Designing an antibody Fv against the NFATc4 IPT/TIG domain

Our target is the IPT/TIG domain of mouse nuclear factor of activated T-cells, cytoplasmic 4.

Target sequence: PQVETYSPSACSVRGGEELVLTGSNFLPDSKVVFIERGPDGKLQWEEEAAVNRLQSSEVTLTLTIPEYSNKRVSRPVQVYFYVSNGRRKRSPTQSFKF

Starting Fv, with each chain numbered sequentially: VH: QVQLTESGPGLVAPSQSLSITCTVSGFSLTTNRVHWVRQPPGKGLEWLVVIWGSGAAFYNSALKSRLSISKDNSKSQVFLKMNSLQTDDTAMYYCARKLLDNYWGQGTTLTVSS VL: DIELTQSPATLSVTPGDSVSLSCRASQSVKKTLHWYQQKSHESPRLLIKYASKLVSGIPSRFSGSGSGTDFTLSINSVETEDFGMYFCQQNGPDSATFGGGTKLEIK

Predicted starting complex, target first:
């Protein structure tokens, strides 16, 4: 799968807002996964977002942005997301901020 | 210009099957989804099914044993079939491109009566 | 499936009044709650998406609020063209649900 554009690029730590991705090769079972890595490169956070299949297609994914793990951050948190169609079938990561 | 137009038989006897057609223009069925929604007279709306450009479909769980959706991309047509019709299937049937935009057909009435 | 309960069933008002329509979900839908208007003999018309986002072309007298389970559609200074049915709608991962509707009628 490929992600060409997406909106928005930021959300409050409580999530719950819509994220719309435009791209290609999205499938009914495509998953969107949010991740954060620490300074040492280790995975600090990972959350699968709720994809709305009724508002999605092979070129558009609509999903609900997940809640970030720490709701009391004082600065924007840099995270990333990618689309997965299964093992070794992942989009490049995309930048996102809470 | 995006248009959707529903057509169907109008009147069907109980226990028979319904087949209604949504004819679309202004967008491609290969890259866009289409929904069916119905509304019984004087009542609220009930979502039935969506079909993706690939043909993948997701059905209202209460009705899925009686519903099927298909399409012909070259004719720009989406077909809804419902089996074992009952009088409470009497409703206006709409097709829509996206539920969260304003591209709906005008609807076609189905009456289930002997 | 998520149930959406709208209240009141009917709301009788005079043009110029301000009104609020309620939609309650049986479980949290966060902000994935949308509002439609339907006038007699017409297809539904989307007014508000994602609880509070006014759709382009819809008058600013319409607004939405809420999250979780309790949602409100507000009409500031009802106009004569606003009378009709109002439905809330929720999209789950694999299904959509509409509320039963609120009829807004002239008093």
């Amino acid at each position: 799968p490929q992600v060409e554009t997406y909106s928005p690029s930021a959300c409050s730590v409580r999530g719950g807002e819509e994220l719309v991705l435009t791209g290609s090769n999205f499938l009914p079972d495509s998953k969107v996964v949010f991740i954060e890595r620490g300074p040492d490169g280790k995975l600090q956070w990972e959350e699968e977002a709720a994809v709305n299949r009724l508002q999605s297609s092979e070129v558009t994914l609509t999903l609900t942005i997940p809640e970030y793990s720490n709701k009391r951050v004082s600065r924007p948190v840099q995270v990333y997301f990618y689309v997965s169609n299964g093992r070794r079938k992942r989009s490049p990561t995309q930048s996102f901020k809470f | 210009q995006v248009q959707l137009t529903e057509s169907g038989p109008g009147l069907v006897a109980p226990s028979q099957s319904l087949s209604i057609t949504c004819t679309v223009s202004g967008f491609s069925l290969t890259t866009n989804r289409v929904h069916w929604v119905r509304q019984p007279p004087g009542k609220g709306l009930e979502w039935l099914v969506v079909i993706w450009g690939s043909g993948a479909a997701f059905y209202n769980s209460a009705l899925k044993s009686r519903l099927s959706i298909s399409k012909d991309n070259s004719k720009s047509q989406v077909f809804l079939k419902m089996n074992s019709l009952q009088t409470d299937d009497t409703a206006m049937y709409y097709c829509a491109r996206k539920l969260l935009d304003n591209y709906w057909g005008q609807g076609t009435t189905l009456t289930v009566s002997s | 499936d998520i149930e959406l309960t709208q209240s009141p069933a009917t709301l009788s008002v005079t043009p110029g009044d301000s009104v609020s329509l309620s939609c309650r979900a049986s479980q949290s839908v966060k902000k994935t709650l949308h509002w439609y208007q339907q006038k007699s003999h017409e297809s539904p018309r989307l007014l508000i998406k994602y609880a509070s986002k006014l759709v382009s072309g819809i008058p600013s007298r319409f607004s939405g609020s809420g999250s979780g389970t309790d949602f409100t559609l507000s009409i500031n200074s009802v106009e004569t063209e606003d009378f009709g049915m109002y439905f809330c709608q929720q999209n789950g991962p694999d299904s959509a649900t509409f509320g039963g509707g609120t009829k807004l009628e002239i008093k």

Every structure and outcome here comes from computation, with no assay behind it.

Candidate 1. With light T32Y and G92K, predicted affinity decreases relative to the starting design. Light Thr32 in CDR-L1 only grazes target Thr64, as light Gly92 in CDR-L3 does target Asn52 and Leu54. The variant has no reliable pose, so we cannot trace what either larger side chain does. We keep the starting design.

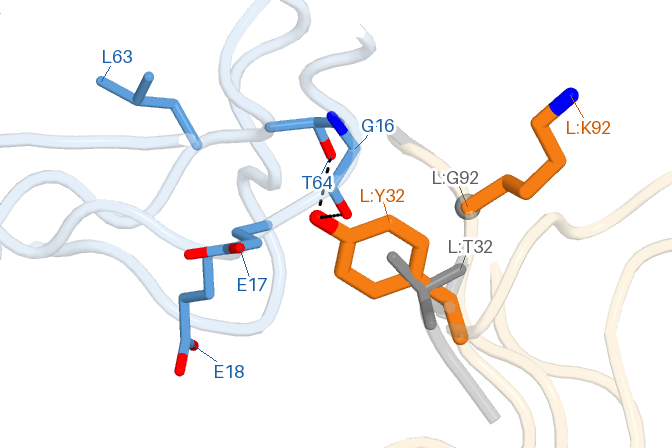
Light T32Y and G92K with target Gly16, Glu17, Glu18, Leu63 and Thr64; in close-ups, old side chains are gray, new ones orange and target residues blue. Only one of the repeated predictions is pictured each time, with dashes for its possible hydrogen bonds; the description keeps to bonds found in a majority of the models.

Candidate 2. In silico, heavy H35L with K98T improves affinity over the starting design. In CDR-H1, heavy Leu35 still rests against target Leu54, though without histidine's hydrogen bond to that backbone. In CDR-H3, heavy Lys98 has no lasting contact, whereas threonine hydrogen-bonds to target Gln55. Heavy Arg33 loses its contact with Leu54 and its bonds to the Leu54 and Gln55 backbone. A nonpolar partner for leucine and a short polar one for glutamine may outweigh those losses. This becomes the current lead.

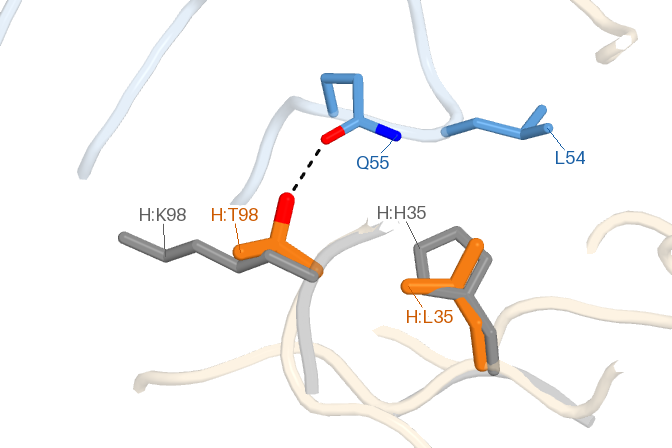
Heavy H35L and K98T with target Leu54 and Gln55.

Candidate 3. Incorporating light K30L and T32E, both in CDR-L1, is predicted to boost affinity. Leucine lies against target Gly16 as lysine did, and light Glu32 brushes Gly16, Asn52 and Thr64. Light Lys31 gains contact with Gly16, and heavy Leu99 with Gln55. Light Tyr50 picks up target Glu17 but loses its hydrogen bond to Glu18. The benefit may come from the neighbors settling differently, and we carry both swaps forward.

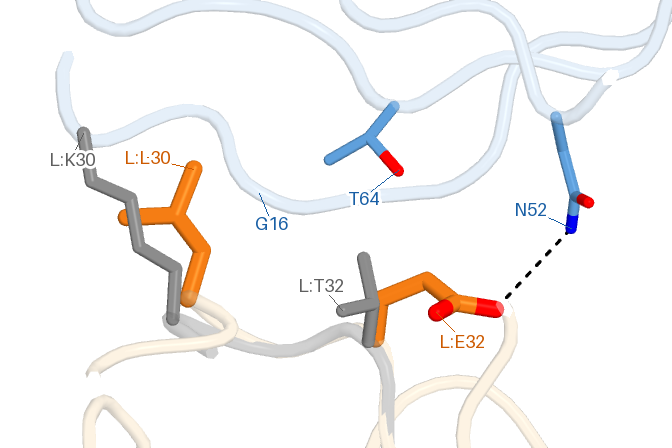
Light K30L and T32E with target Gly16, Asn52 and Thr64, the old binder overlaid on the new pose.

Candidate 4. It seems from the modelling that heavy F58W with L99I binds more strongly than the current lead. In CDR-H2, tryptophan offers a broader ring to the same target residues, Pro28 and Arg53. Heavy Ile99 meets target Leu54, where leucine touched and hydrogen-bonded to Gln55. Heavy Ala56, light Leu30 and light Pro93 gain target Pro28, Pro66 and Ala50, respectively. This nonpolar packing plausibly makes up for heavy Thr98 losing its bond to Gln55, and for Arg53 losing its contact with heavy Trp52 and its salt bridge to light Asp94. Both swaps stay.

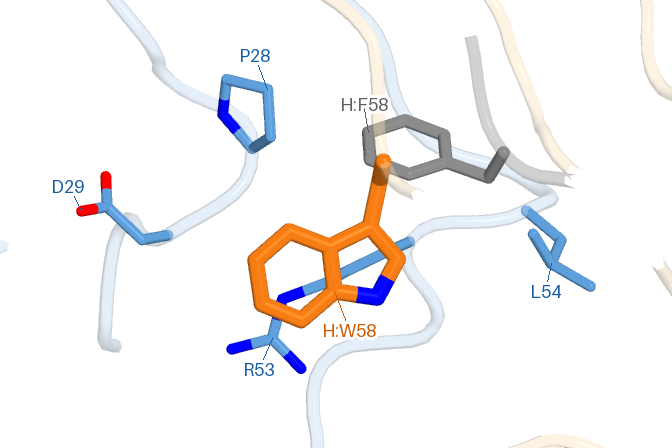
Heavy F58W with target Pro28, Asp29, Arg53 and Leu54.

Candidate 5. The heavy L35H and I99R variant is predicted to be a far worse binder than the current lead. In the lead, heavy Ile99 sits against target Leu54 and heavy Leu35 just reaches it. The variant yields no dependable pose. Histidine merely restores the starting residue, so I suspect the charged arginine beside a hydrophobic leucine, though the pair does not isolate it.

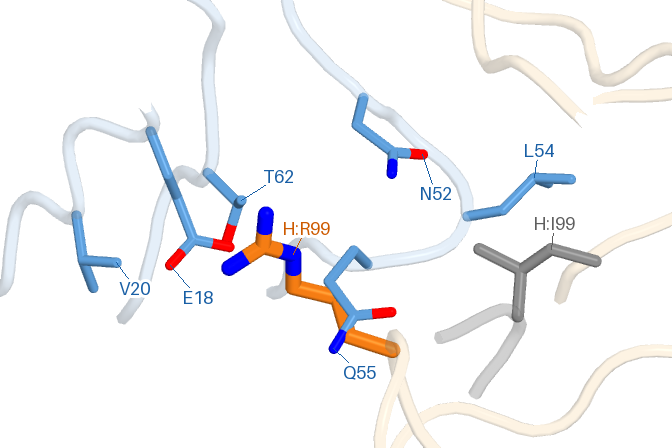
Heavy I99R with target Glu18, Val20, Asn52, Leu54, Gln55 and Thr62, the variant overlaid on the earlier design's pose.

Candidate 6. With the current lead as baseline, heavy R33G with G55D lowers computed affinity. Heavy Arg33 lies along target Gln55 and Ser56 and hydrogen-bonds to the Ser56 backbone; glycine only skims Ser57. Heavy Asp55 makes no stable contact, where glycine just reached the acidic target Glu58. Gains elsewhere, including a salt bridge from light Lys49 to target Glu18, come with lost contacts at Pro66 and Thr64. Removing the arginine is a plausible cost, and we keep the lead.

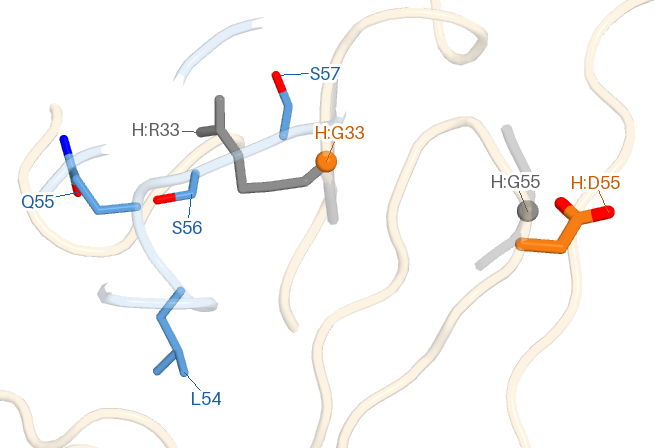
Heavy R33G and G55D with target Leu54, Gln55, Ser56 and Ser57.

Candidate 7. Following heavy R33K and light N91T, predicted affinity decreases sharply. Lysine keeps the charge but lacks the flat, hydrogen-bonding guanidinium group that arginine brings to target Gln55 and Ser56. Threonine replaces a CDR-L3 asparagine that leans on target Asn52. Either could matter, and no trustworthy pose emerges to separate them.

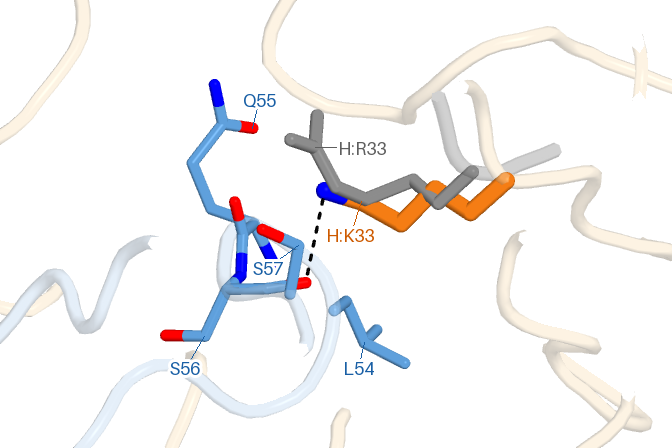
Heavy R33K with target Leu54, Gln55, Ser56 and Ser57.

Candidate 8. In silico, heavy W58Q with light P93M falls far below the current lead in affinity. Heavy Trp58 covers target Pro28 and Arg53, while light Pro93 touches Ala50 and bonds to Arg53 through its backbone. The variant's placement is uncertain, but trading two rigid rings for flexible side chains could loosen both supports for Arg53.

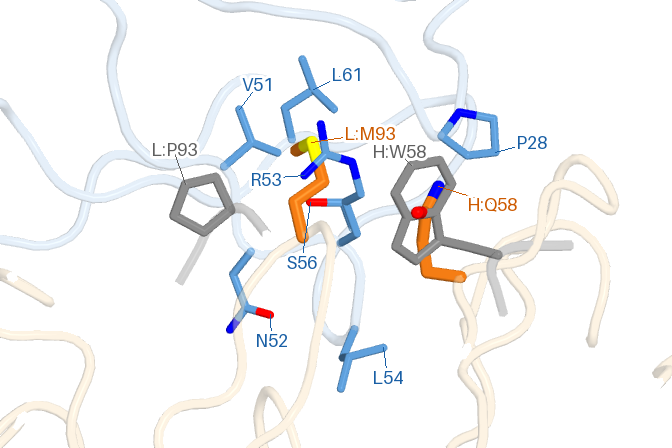
Light P93M and heavy W58Q with target Pro28, Val51, Asn52, Arg53, Leu54, Ser56 and Leu61, the variant overlaid on the earlier design's pose.

Candidate 9. Incorporating heavy N32D is expected to boost affinity. Neither asparagine nor aspartate at this CDR-H1 position keeps a contact with the target, but heavy Ile99 gains a backbone-to-backbone hydrogen bond with target Leu54. The effect is presumably indirect, and the contacts do not show how it arises. This is our new lead.

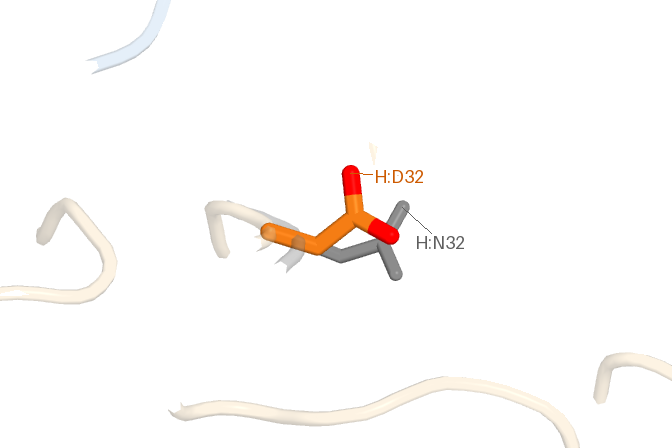
Heavy N32D, with no target residue close enough to be drawn.

Candidate 10. It seems that light G92L binds about as strongly as the current lead in the model. Glycine grazes target Val51, and leucine settles against Ala50. So there appears to be room for a side chain here, but the added contact brings no clear benefit. We keep glycine.

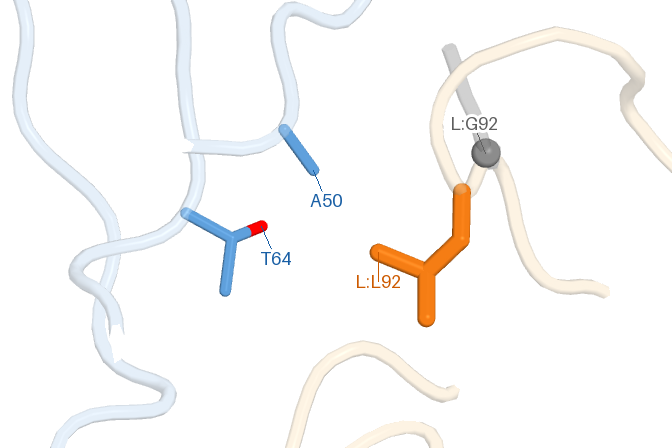
Light G92L with target Ala50 and Thr64.

Candidate 11. The light E32D and Y50K variant is a worse predicted binder than the current lead. Light Glu32 now lies against target Thr64, which the shorter aspartate scarcely reaches. In CDR-L2, light Tyr50 spans target Glu17 and Glu18; lysine keeps Glu18 and hydrogen-bonds to Thr64, but forms no salt bridge despite the opposite charges. Heavy Thr98 shifts from target Gln55 to the Leu54 backbone, and heavy Leu100 loses its bond to Gln55. Reach and ring surface may matter more here than adding a positive charge.

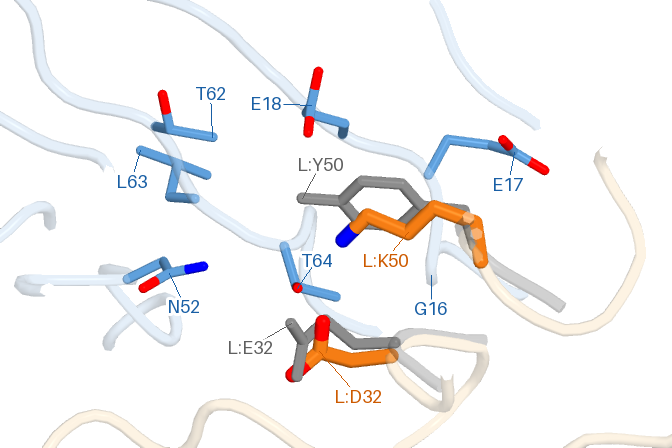
Light Y50K and E32D with target Gly16, Glu17, Glu18, Asn52, Thr62, Leu63 and Thr64.

Candidate 12. Against the current lead, light L30I with A96G lowers modelled affinity. Isoleucine meets the same target residues as leucine: Gly16, Pro66 and Glu67. Glycine gives up alanine's faint CDR-L3 contact with target Leu54. These small differences hardly explain the result, although altered branching or a more flexible loop might contribute.

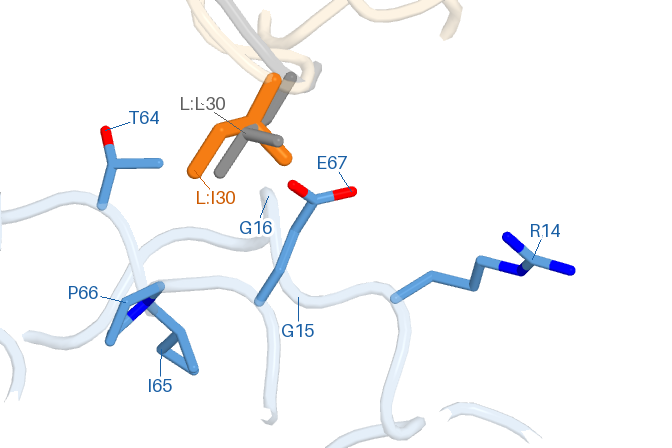
Light L30I with target Arg14, Gly15, Gly16, Thr64, Ile65, Pro66 and Glu67.

Candidate 13. Following light E32I alone, predicted affinity drops steeply. Isoleucine still contacts target Thr64, as glutamate does, but light Leu30 loses Gly16 and Pro66, and light Tyr50 loses Glu17. My inference is that the long, polar glutamate lets its neighbors sit against this edge of the target in a way that a branched hydrophobe does not.

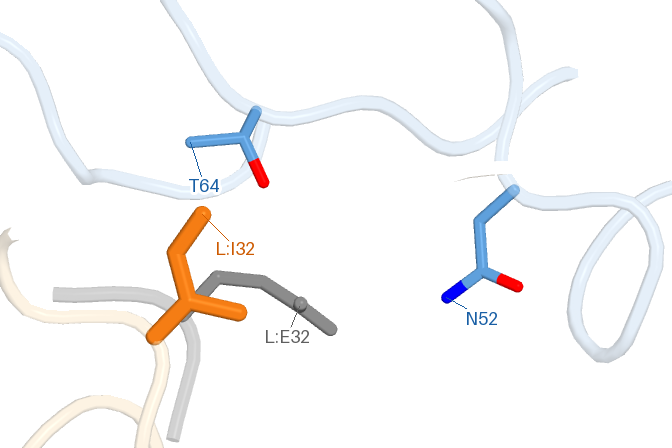
Light E32I with target Asn52 and Thr64.

Candidate 14. In silico, affinity declines greatly with heavy S54D and I99F. Heavy Ser54 in CDR-H2 hydrogen-bonds to target Glu58 through both side chain and backbone. Aspartate keeps the backbone bond but puts two negative charges together. Heavy Phe99 turns to target Gln55, abandoning isoleucine's packing and backbone bond with Leu54. Heavy Thr98 gains a bond to Gln55 while heavy Leu100 loses one. Repulsion and a rearranged CDR-H3 are both credible causes.

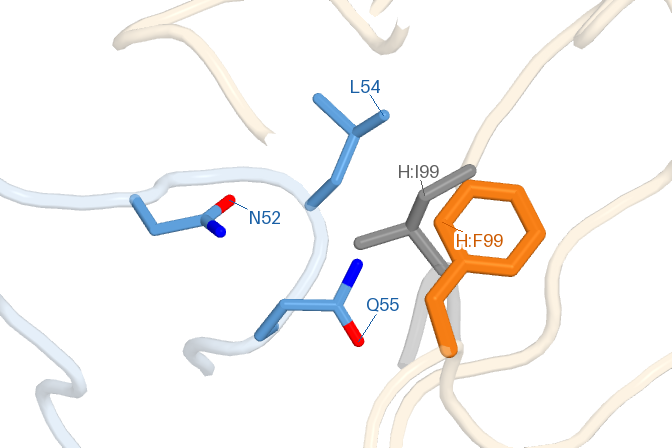
Heavy I99F with target Asn52, Leu54 and Gln55.

Candidate 15. It seems that heavy V50F with W58S binds far less strongly than the current lead, as modelled. Heavy Val50 nestles against target Leu54, and heavy Trp58 against Arg53. With no convincing pose, we can only infer that phenylalanine crowds the leucine, that serine leaves the arginine uncovered, or both.

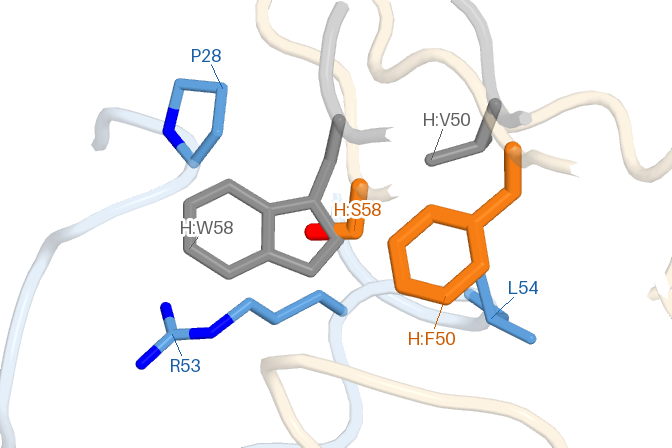
Heavy W58S and V50F with target Pro28, Arg53 and Leu54, the variant overlaid on the earlier design's pose.

Candidate 16. The heavy R33Y and light E32N variant is computed to be a much worse binder. Tyrosine contacts target Leu54 and Gln55 but lacks arginine's bond to the Ser56 backbone. Asparagine only brushes target Gly16, Asn52 and Thr64, where glutamate rests on Thr64. Heavy Ile99 also lets go of Leu54, and heavy Thr98 of Gln55. The ring may be displacing CDR-H3, though the light swap could share the blame.

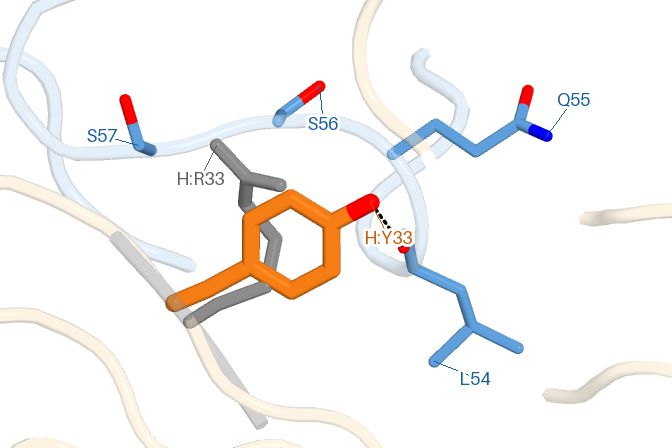
Heavy R33Y with target Leu54, Gln55, Ser56 and Ser57.

Candidate 17. With the current lead as baseline, light K31I lowers predicted affinity. Isoleucine keeps lysine's contact with target Gly16 and adds Glu17, while light Tyr50 loses Glu17 and gains a hydrogen bond to Glu18. Lysine's charge may suit this acidic strand better, even without a salt bridge. The lead stands.

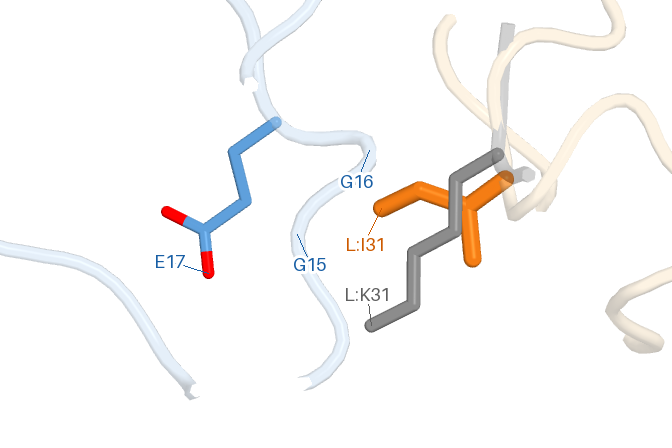
Light K31I with target Gly15, Gly16 and Glu17.

Our best design is therefore candidate 9, carrying heavy N32D, H35L, F58W, K98T and L99I with light K30L and T32E. It has a confidently modelled interface and is predicted to bind far better than the starting design.

Final sequence: VH: QVQLTESGPGLVAPSQSLSITCTVSGFSLTTDRVLWVRQPPGKGLEWLVVIWGSGAAWYNSALKSRLSISKDNSKSQVFLKMNSLQTDDTAMYYCARTILDNYWGQGTTLTVSS VL: DIELTQSPATLSVTPGDSVSLSCRASQSVLKELHWYQQKSHESPRLLIKYASKLVSGIPSRFSGSGSGTDFTLSINSVETEDFGMYFCQQNGPDSATFGGGTKLEIK

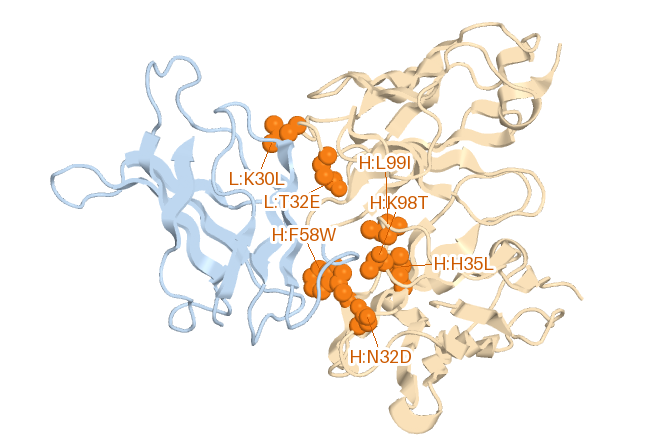
The whole final complex, with the target pale blue, the binder pale orange and side chains that differ from the start as orange spheres.

So what does this target want? The predictions favor a heavy chain that grips the target loop from Arg53 to Glu58. Target Leu54 takes nonpolar partners: heavy Trp47, Val50 and Ile99, with Leu35 nearby. Gln55 is held by heavy Arg33, Thr98 and Leu100, and Arg33 also bonds to the Ser56 backbone. Heavy Trp52, never varied, spans Leu27, Pro28 and Ser56 to Glu58. Arg53 is met by heavy Trp58 and light Pro93, and Glu58 by the small, neutral heavy Ser54. Away from direct contact, aspartate is favored over asparagine at heavy 32.

Along the target's strands, the predictions favor light Leu30 across Gly16 and the adjoining Pro66 and Glu67, light Lys31 at Gly16, light Glu32 at Thr64, and light Tyr50 over Glu17 and Glu18.

The clearest things to avoid, each tested alone, are isoleucine at light 31 and especially light 32. Paired swaps also caution against replacing heavy Arg33 or Trp58, putting charge or new aromatic bulk beside target Leu54, and bringing an acid up to target Glu58.